A binder for this site on a DUF4142 domain-containing protein from Hyphomonas has to satisfy two kinds of chemistry at once. Aromatic and aliphatic patches offer surface to bury, while nearby helices carry acidic and basic side chains so close together that approaching an opposite charge can also mean approaching a like one.

Target sequence: MTKFRLPHEYVMRLNAELRSRNATWIEGEPPEKISRAFVAAASMADLFEMRVAELALAQGGEKVRTLARSLLQERRQQAQRLRSTLKIASLGDVDHFVPYQLDPRREHLFGRLRGTSDKDDFGALFINQQRASHEEAVSIFCYYAVYGENEALRAFARITLPFLERRLDQMAQLA

Starting minibinder, 65 residues: MSLLEQLFSNEFNKNFLKAAKIAIEFLKKNGFDKEEIKSALYQLFGGQLRGFTEEEVDEYLDEKL

Modelled complex:
Amino acid sequence: MTKFRLPHEYVMRLNAELRSRNATWIEGEPPEKISRAFVAAASMADLFEMRVAELALAQGGEKVRTLARSLLQERRQQAQRLRSTLKIASLGDVDHFVPYQLDPRREHLFGRLRGTSDKDDFGALFINQQRASHEEAVSIFCYYAVYGENEALRAFARITLPFLERRLDQMAQLA
Amino acid sequence: MSLLEQLFSNEFNKNFLKAAKIAIEFLKKNGFDKEEIKSALYQLFGGQLRGFTEEEVDEYLDEKL
């Protein structure tokens, strides 16, 4: 991968264009739809992380398995916090929008990891997927913590964000 | 349609495709080449892209450029 970084001036101009065209995440949608989308995204991330951590426990080398045990425990706690939050969030029937299966993108990523038999290649791909998933989660949680209208979910996002950021930093160091 | 585009389906991911298309259009108009645009996309959207192989990202970019 090249070391080119887009200069700050262009980042600012592009962000302004994305905002003016309603292309910054799900900006511009009704607040209730944004809240349900956040819950769906957070739930999908939890499901993916737990599936991947379990796979790493089965197929990873010792260093990867040790990391996976810690990640699995942490993500189970995060999923429980979300479930507890949903009891008081007043979003209606959560079964209607909370996923119980990986979406096609996550199935693709999971399948690629599962199909990697070399332990060093497995470990590298696992770390790369963990970094990517935590980058995505931090972005989603930051957005909701700042712009979300459901107070219970906003609190959940704010409480959870430091844990996601610490894991992102850890995965970036290991990559 | 690239494999990458086929695999983004939920509401958050749909906004990524819109944002990525606008970013590519903007960067192309401002004279950046494919490798610069690819690097910029990783800078801007790394969480969505890092899980894919470089070949999968290249396929997507080749369709958009």

All structures and outcomes here are computed predictions, and experiments could show something different. Each variant is built on and compared with the best design so far, called the reference. Replacements are always in the binder.

The first variant is N13D+N15Q, in the binder's second helix. Asn13 hydrogen-bonds to target Arg105, while Asn15 only grazes the stretch around target Trp25. The variant ranks far better and becomes the reference. Asp13 forms a salt bridge with Arg105, despite the target's nearby Asp103 and Glu136, and Gln15 reaches the target backbone at Asn22 and Trp25. Either gain could explain the result.

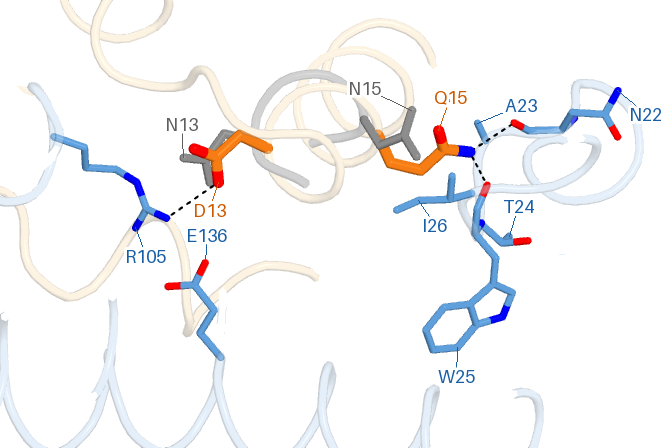
N13D+N15Q near target Asn22, Trp25, Arg105 and Glu136, with old side chains gray, new ones orange and target residues blue. Throughout, dashed lines are the polar contacts of just the one model drawn; a bond that most other predictions lack is treated as absent in the text.

L7R+Q43E replaces a first-helix leucine lying against target Pro104, Arg105 and His108, and a third-helix glutamine bonded to the backbone of target Leu6. It ranks far worse. Arg7 hydrogen-bonds to His108 and Glu43 pairs with target Arg5, but these links apparently cannot make up for the lost Pro104 and Leu6 contacts.

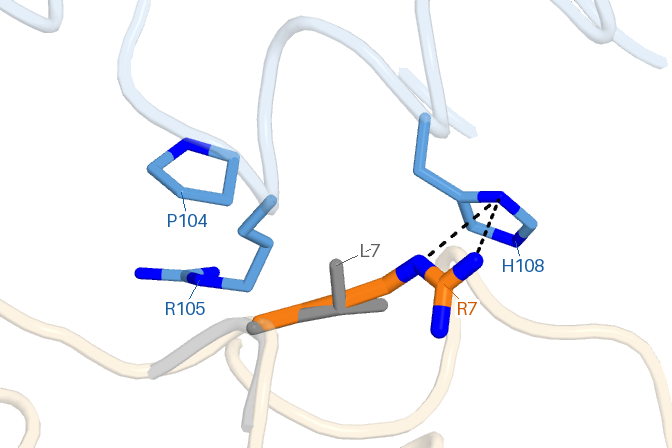
L7R beside target Pro104, Arg105 and His108.

In A23F+R50K, the original alanine touches target Leu14, and the fourth-helix arginine rests on target Arg131 and Ala132 while pairing with Glu135. This combination ranks far worse. Phe23 adds contact with target Leu18, and Lys50 keeps the salt bridge but leaves Ala132. The binder's second helix loses hydrogen bonds, perhaps because the new ring displaces it.

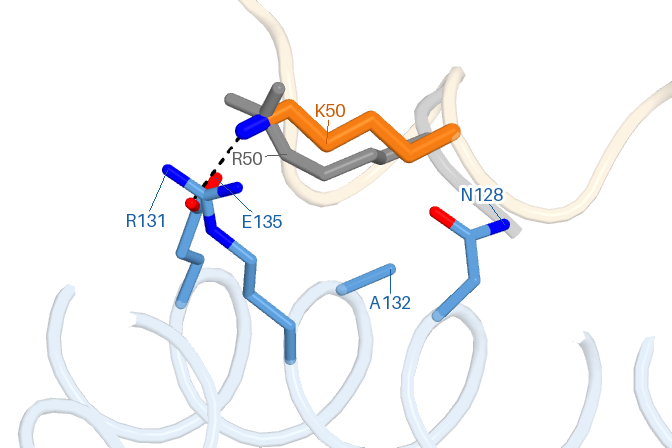
R50K among target Asn128, Arg131, Ala132 and Glu135.

L7P+S39P+A40L changes the leucine beside target Pro104 and two third-helix residues: Ser39, bonded to the backbone of target Phe4, and Ala40, against target Leu6. The result ranks far worse, with no reliable placement on the target. Proline lacks the amide hydrogen that helices rely on, so disrupted helices are a plausible cause.

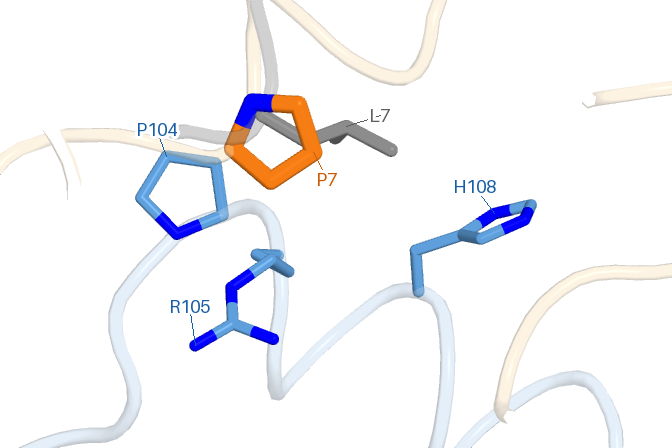
L7P with target Pro104, Arg105 and His108.

G46S+Q48L+F52W alters two fourth-helix residues that skim target Glu135 and Glu136, plus a loop phenylalanine seated on target Arg105, His108 and Leu109. It ranks far worse. All three new side chains make only glancing contact. Tryptophan may be too bulky for that seat, though the helix replacements could also be responsible.

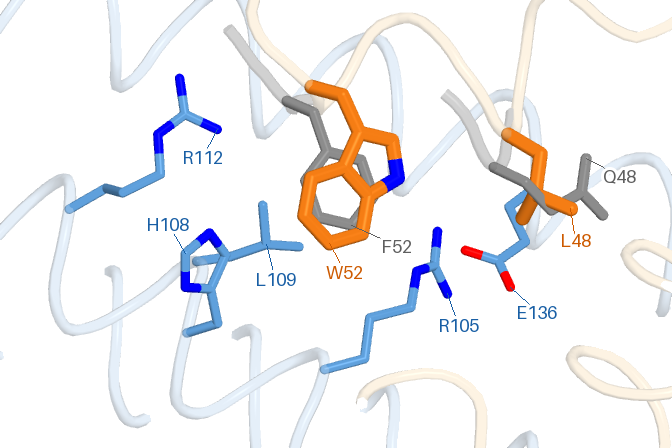
Q48L+F52W near target Arg105, His108, Leu109, Arg112 and Glu136.

D13Y+Q43N exchanges the aspartate paired with target Arg105 and the glutamine lying along target Arg5 and Leu6. The pair ranks far worse, and its binding geometry is uncertain. Tyrosine cannot supply the negative charge, and asparagine may be too short to reach the Leu6 backbone.

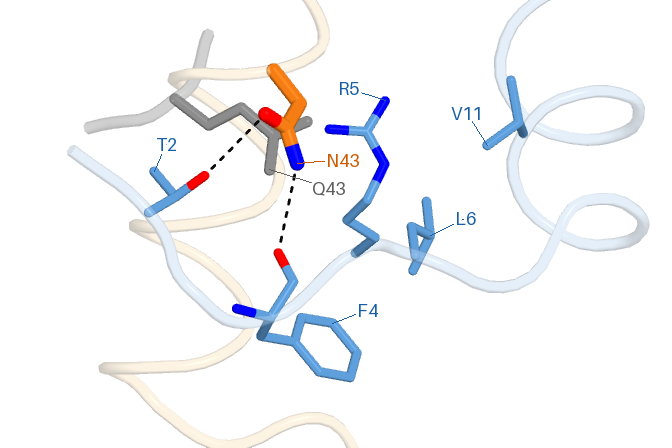
Q43N beside target Phe4, Arg5 and Leu6.

With L27F+F52L, the residues replaced are a second-helix leucine touching target Leu6 and the phenylalanine beside target His108. The ranking hardly moves, so the reference stays. Phe27 additionally reaches target Leu14, whereas Leu52 makes little contact and binder Glu56 loses its salt bridge to target Arg112. Gains and losses may cancel.

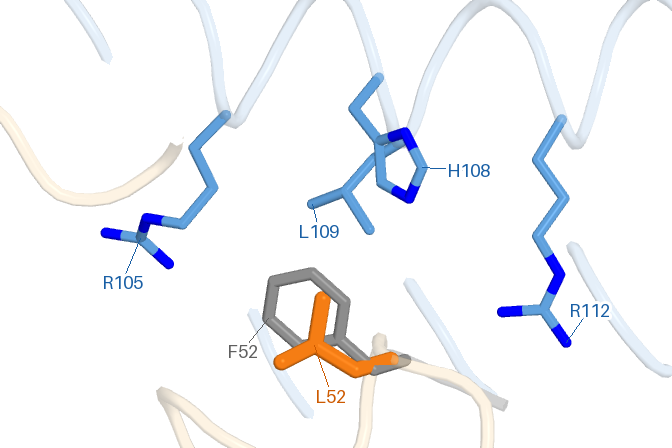
F52L with target Arg105, His108, Leu109 and Arg112.

F12W+F26W enlarges two second-helix rings, one among target Ala37, Ile140 and Tyr143, the other against target Tyr10, Arg13 and Leu14. It ranks about the same and is not kept. Trp12 adds a hydrogen bond to the Ala37 backbone and Trp26 reaches target Glu17. Both sites seem to have room for a larger ring without needing one.

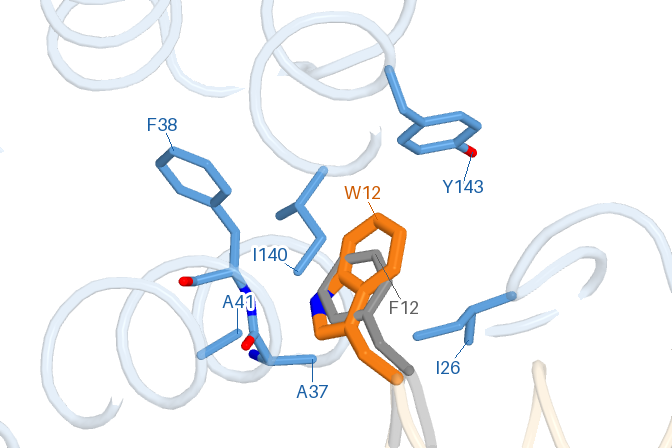
F12W among target Ile26, Ala37, Phe38, Ala41, Ile140 and Tyr143.

E11L+E56T removes two binder acids. Glu11, in the second helix, touches target Ile26 and Ala37, while Glu56, in the fifth, bonds to target His108 and Arg112. This variant ranks worse. Leu11 preserves the packing, but Thr56 has no lasting target contact, making it the likelier cause.

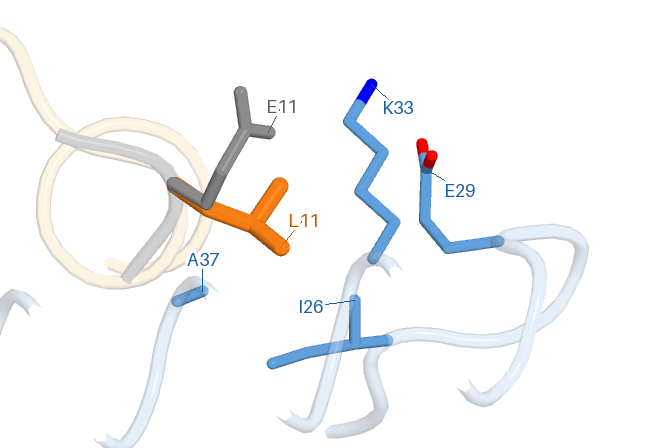
E11L near target Ile26, Glu29, Lys33 and Ala37.

F26M+R50E swaps out the ring against target Tyr10 and reverses the charge facing target Glu135. It ranks far worse. Met26 touches target Leu14 and Glu17 but loses Tyr10 and Arg13, while Glu50 pairs with target Arg131 instead. Both the lost aromatic packing and the switch of partners could contribute.

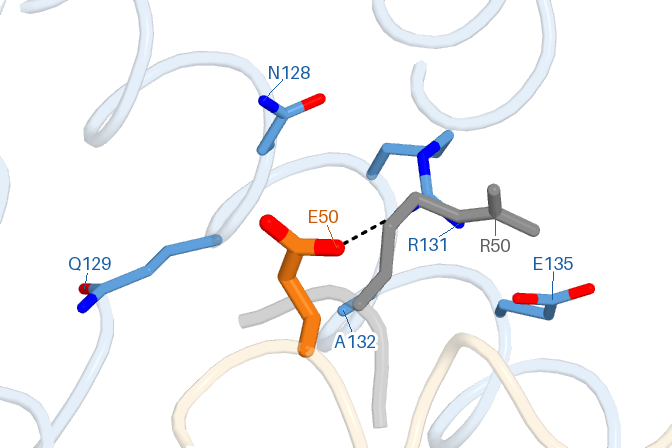
R50E beside target Asn128, Arg131, Ala132 and Glu135.

In E11L+E36Y+T53I, the outgoing residues are Glu11 by target Ala37, third-helix Glu36 on target Phe4, and loop Thr53 on target Arg112. The variant ranks far worse. No dependable complex emerges, so contacts cannot explain why.

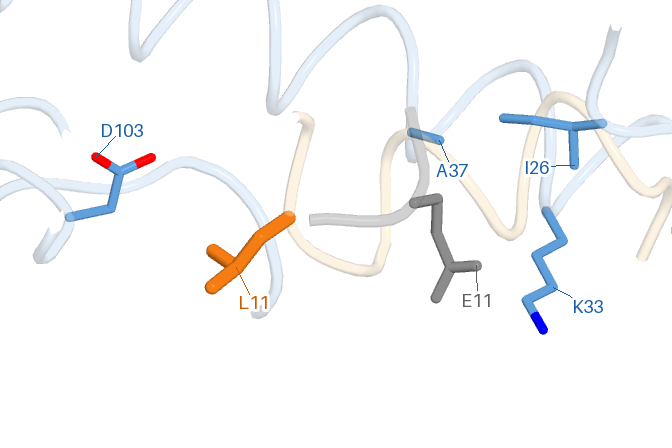
E11L, with the variant laid onto the reference's pose, near target Ile26, Lys33, Ala37 and Asp103.

F8E+Q15V replaces a loop phenylalanine resting on target Arg105 and the glutamine bonded to the target backbone at Asn22 and Trp25. Together they rank far worse. Glu8 finds no steady partner, Val15 touches target Trp25 and Ile26 without those hydrogen bonds, and binder Leu7 loses packing. An acid near arginine seems no automatic substitute for a ring lying against it.

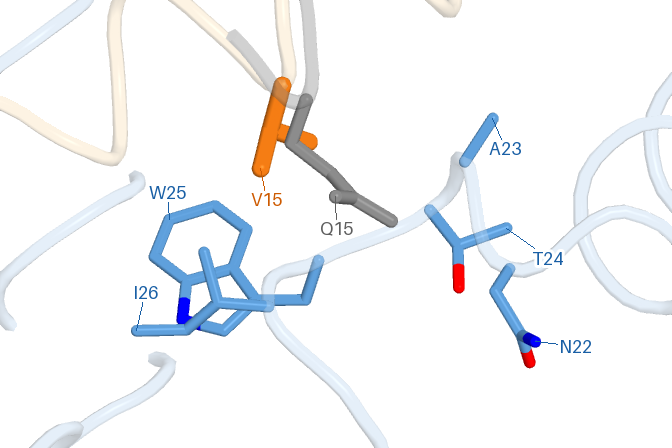
Q15V along target Asn22 through Ile26.

F12L+I22Y+L44F changes the ring beside target Ile140, a second-helix isoleucine on target Leu18 and Arg21, and a third-helix leucine brushing target Leu6 and Leu14. It ranks roughly level with the reference, which stays. Leu12 withdraws from Ile140 and Tyr22 from Leu18, while Phe44 settles against target Leu6, Val11, Leu14 and Asn15, possibly compensating.

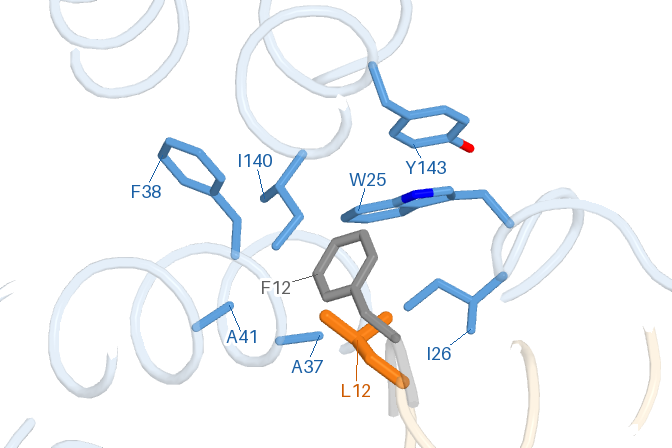
F12L with target Trp25, Ile26, Ala37, Ile140 and Tyr143.

S9T+E36Q+G46P involves a loop serine with no steady target contact, the glutamate on target Phe4, and a fourth-helix glycine just reaching target Ala132 and Glu135. This variant ranks better, and all three replacements carry forward. Thr9 and Gln36 behave like their predecessors, while Pro46 lies against Glu135. Proline may add packing and stiffen the backbone, although its effect is not isolated.

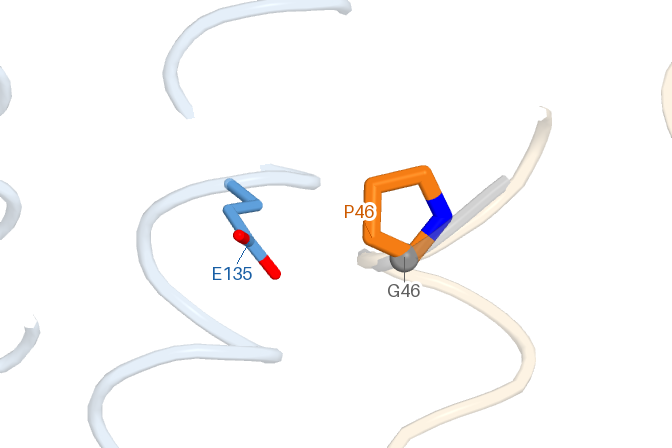
G46P beside target Glu135.

A19E+G51A enlarges a second-helix alanine grazing target Leu18 and Ala23, and a loop glycine whose backbone bonds to target Arg112. The pair ranks better and becomes the reference. Glu19 rests on Leu18, and Ala51 keeps the backbone bond while touching target Leu109. Binder Glu11 also gains a salt bridge to target Lys33. Filling small gaps may be the benefit.

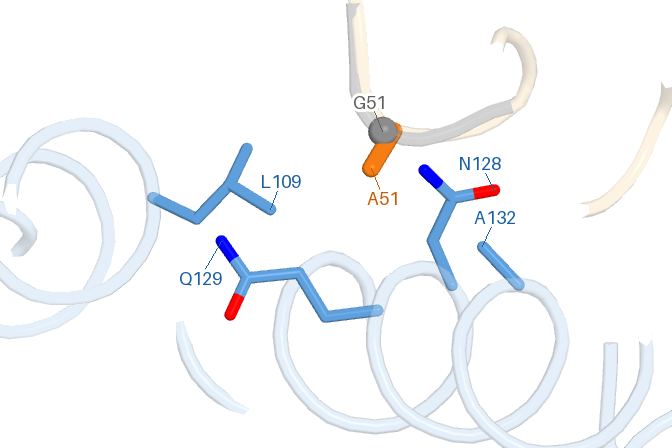
G51A near target Leu109, Asn128, Gln129 and Ala132.

R50E+K64R combines reversal of the charge paired with target Glu135 and a conservative change to a fifth-helix lysine without steady target contact. It ranks far worse. Glu50 again pairs with target Arg131, and Arg64 remains unengaged. Position 50 is therefore the likely cause, suggesting that the two salt bridges are not interchangeable.

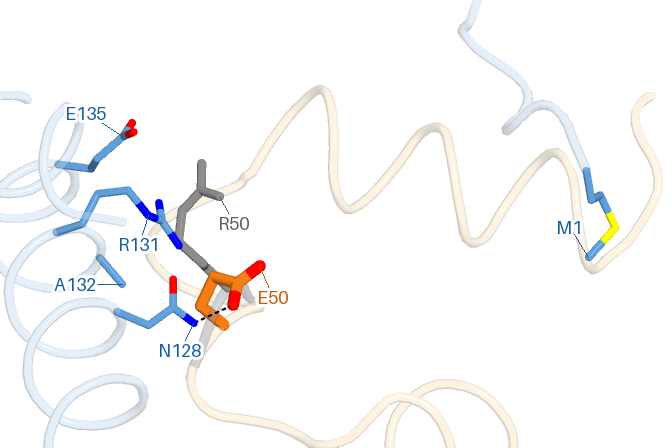
R50E with target Met1, Asn128, Arg131, Ala132 and Glu135.

L7I+F45I+E56A replaces the leucine on target Pro104, a loop phenylalanine skimming target Leu18, and the glutamate holding target His108 and Arg112. The result ranks far worse. Ile7 keeps the same neighbors, but Ile45 and Ala56 make no lasting contact. Losing the acid is a plausible cost, though the isoleucines might also disturb the binder's fold.

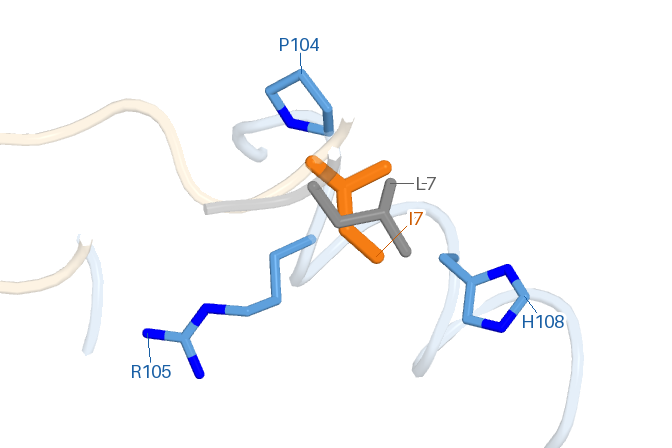
L7I against target Pro104, Arg105 and His108.

In Q15N+S39E, the glutamine being replaced hydrogen-bonds to target Asn22, and the serine to target Thr2 and the Phe4 backbone. The ranking is essentially unchanged, and the reference stands. Asn15 still touches target Trp25, and Glu39 lies along target Lys3 and Phe4. The lost hydrogen bonds appear dispensable, hinting that Asp13 mattered more in the first variant.

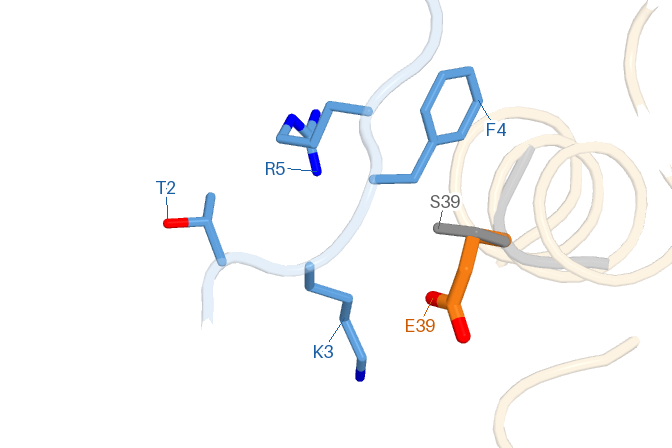
S39E beside target Thr2, Lys3, Phe4 and Arg5.

S39I+E56D changes that same serine and shortens the acid bonded to target His108 and Arg112. It ranks about the same and is not adopted. Ile39 retains contact with target Phe4, and Asp56 keeps the Arg112 salt bridge without the His108 bond. Charge seems to count for more than length at position 56.

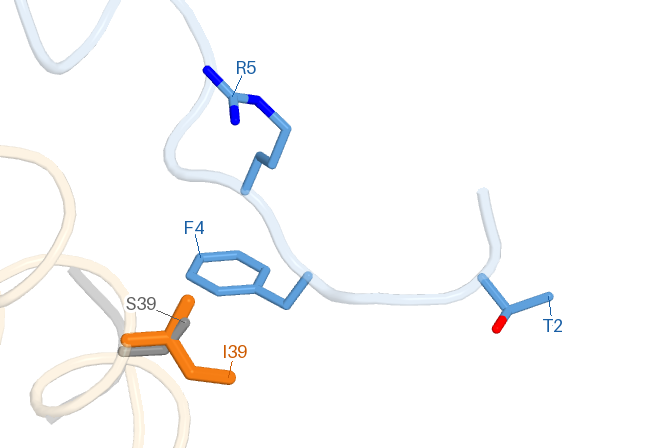
S39I near target Thr2, Phe4 and Arg5.

The best design overall carries S9T+N13D+N15Q+A19E+E36Q+G46P+G51A. It ranks far better than the start, and its interface is predicted with confidence.

Final sequence: MSLLEQLFTNEFDKQFLKEAKIAIEFLKKNGFDKEQIKSALYQLFPGQLRAFTEEEVDEYLDEKL

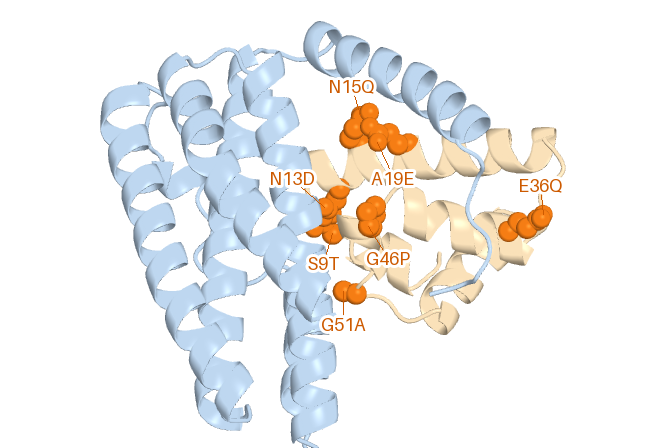
The final complex, with the target pale blue, the binder pale orange and side chains that differ from the start shown as orange spheres.

The predictions favor a binder with specific charge pairs: Asp13 facing target Arg105, Arg50 facing target Glu135, and either acid at position 56 near target Arg112. They also favor compact packing, with Leu7 and Phe8 around target Arg105, Pro46 on target Glu135 and Ala51 on target Leu109. Near the target's amino terminus, the preferred designs keep an aromatic ring at binder position 26 against target Tyr10, and binder Gln43 at the backbone of target Leu6.

Binder positions 12, 27 and 44 appear to accept other hydrophobic side chains, and position 39 accepts serine, glutamate or isoleucine. Because replacements came in groups, these individual preferences remain inferences. For predicted binding, the changes to avoid are lysine or glutamate at position 50, loss of the acids at 13 and 56, replacement of Leu7 or Gln43, and prolines in the first and third helices.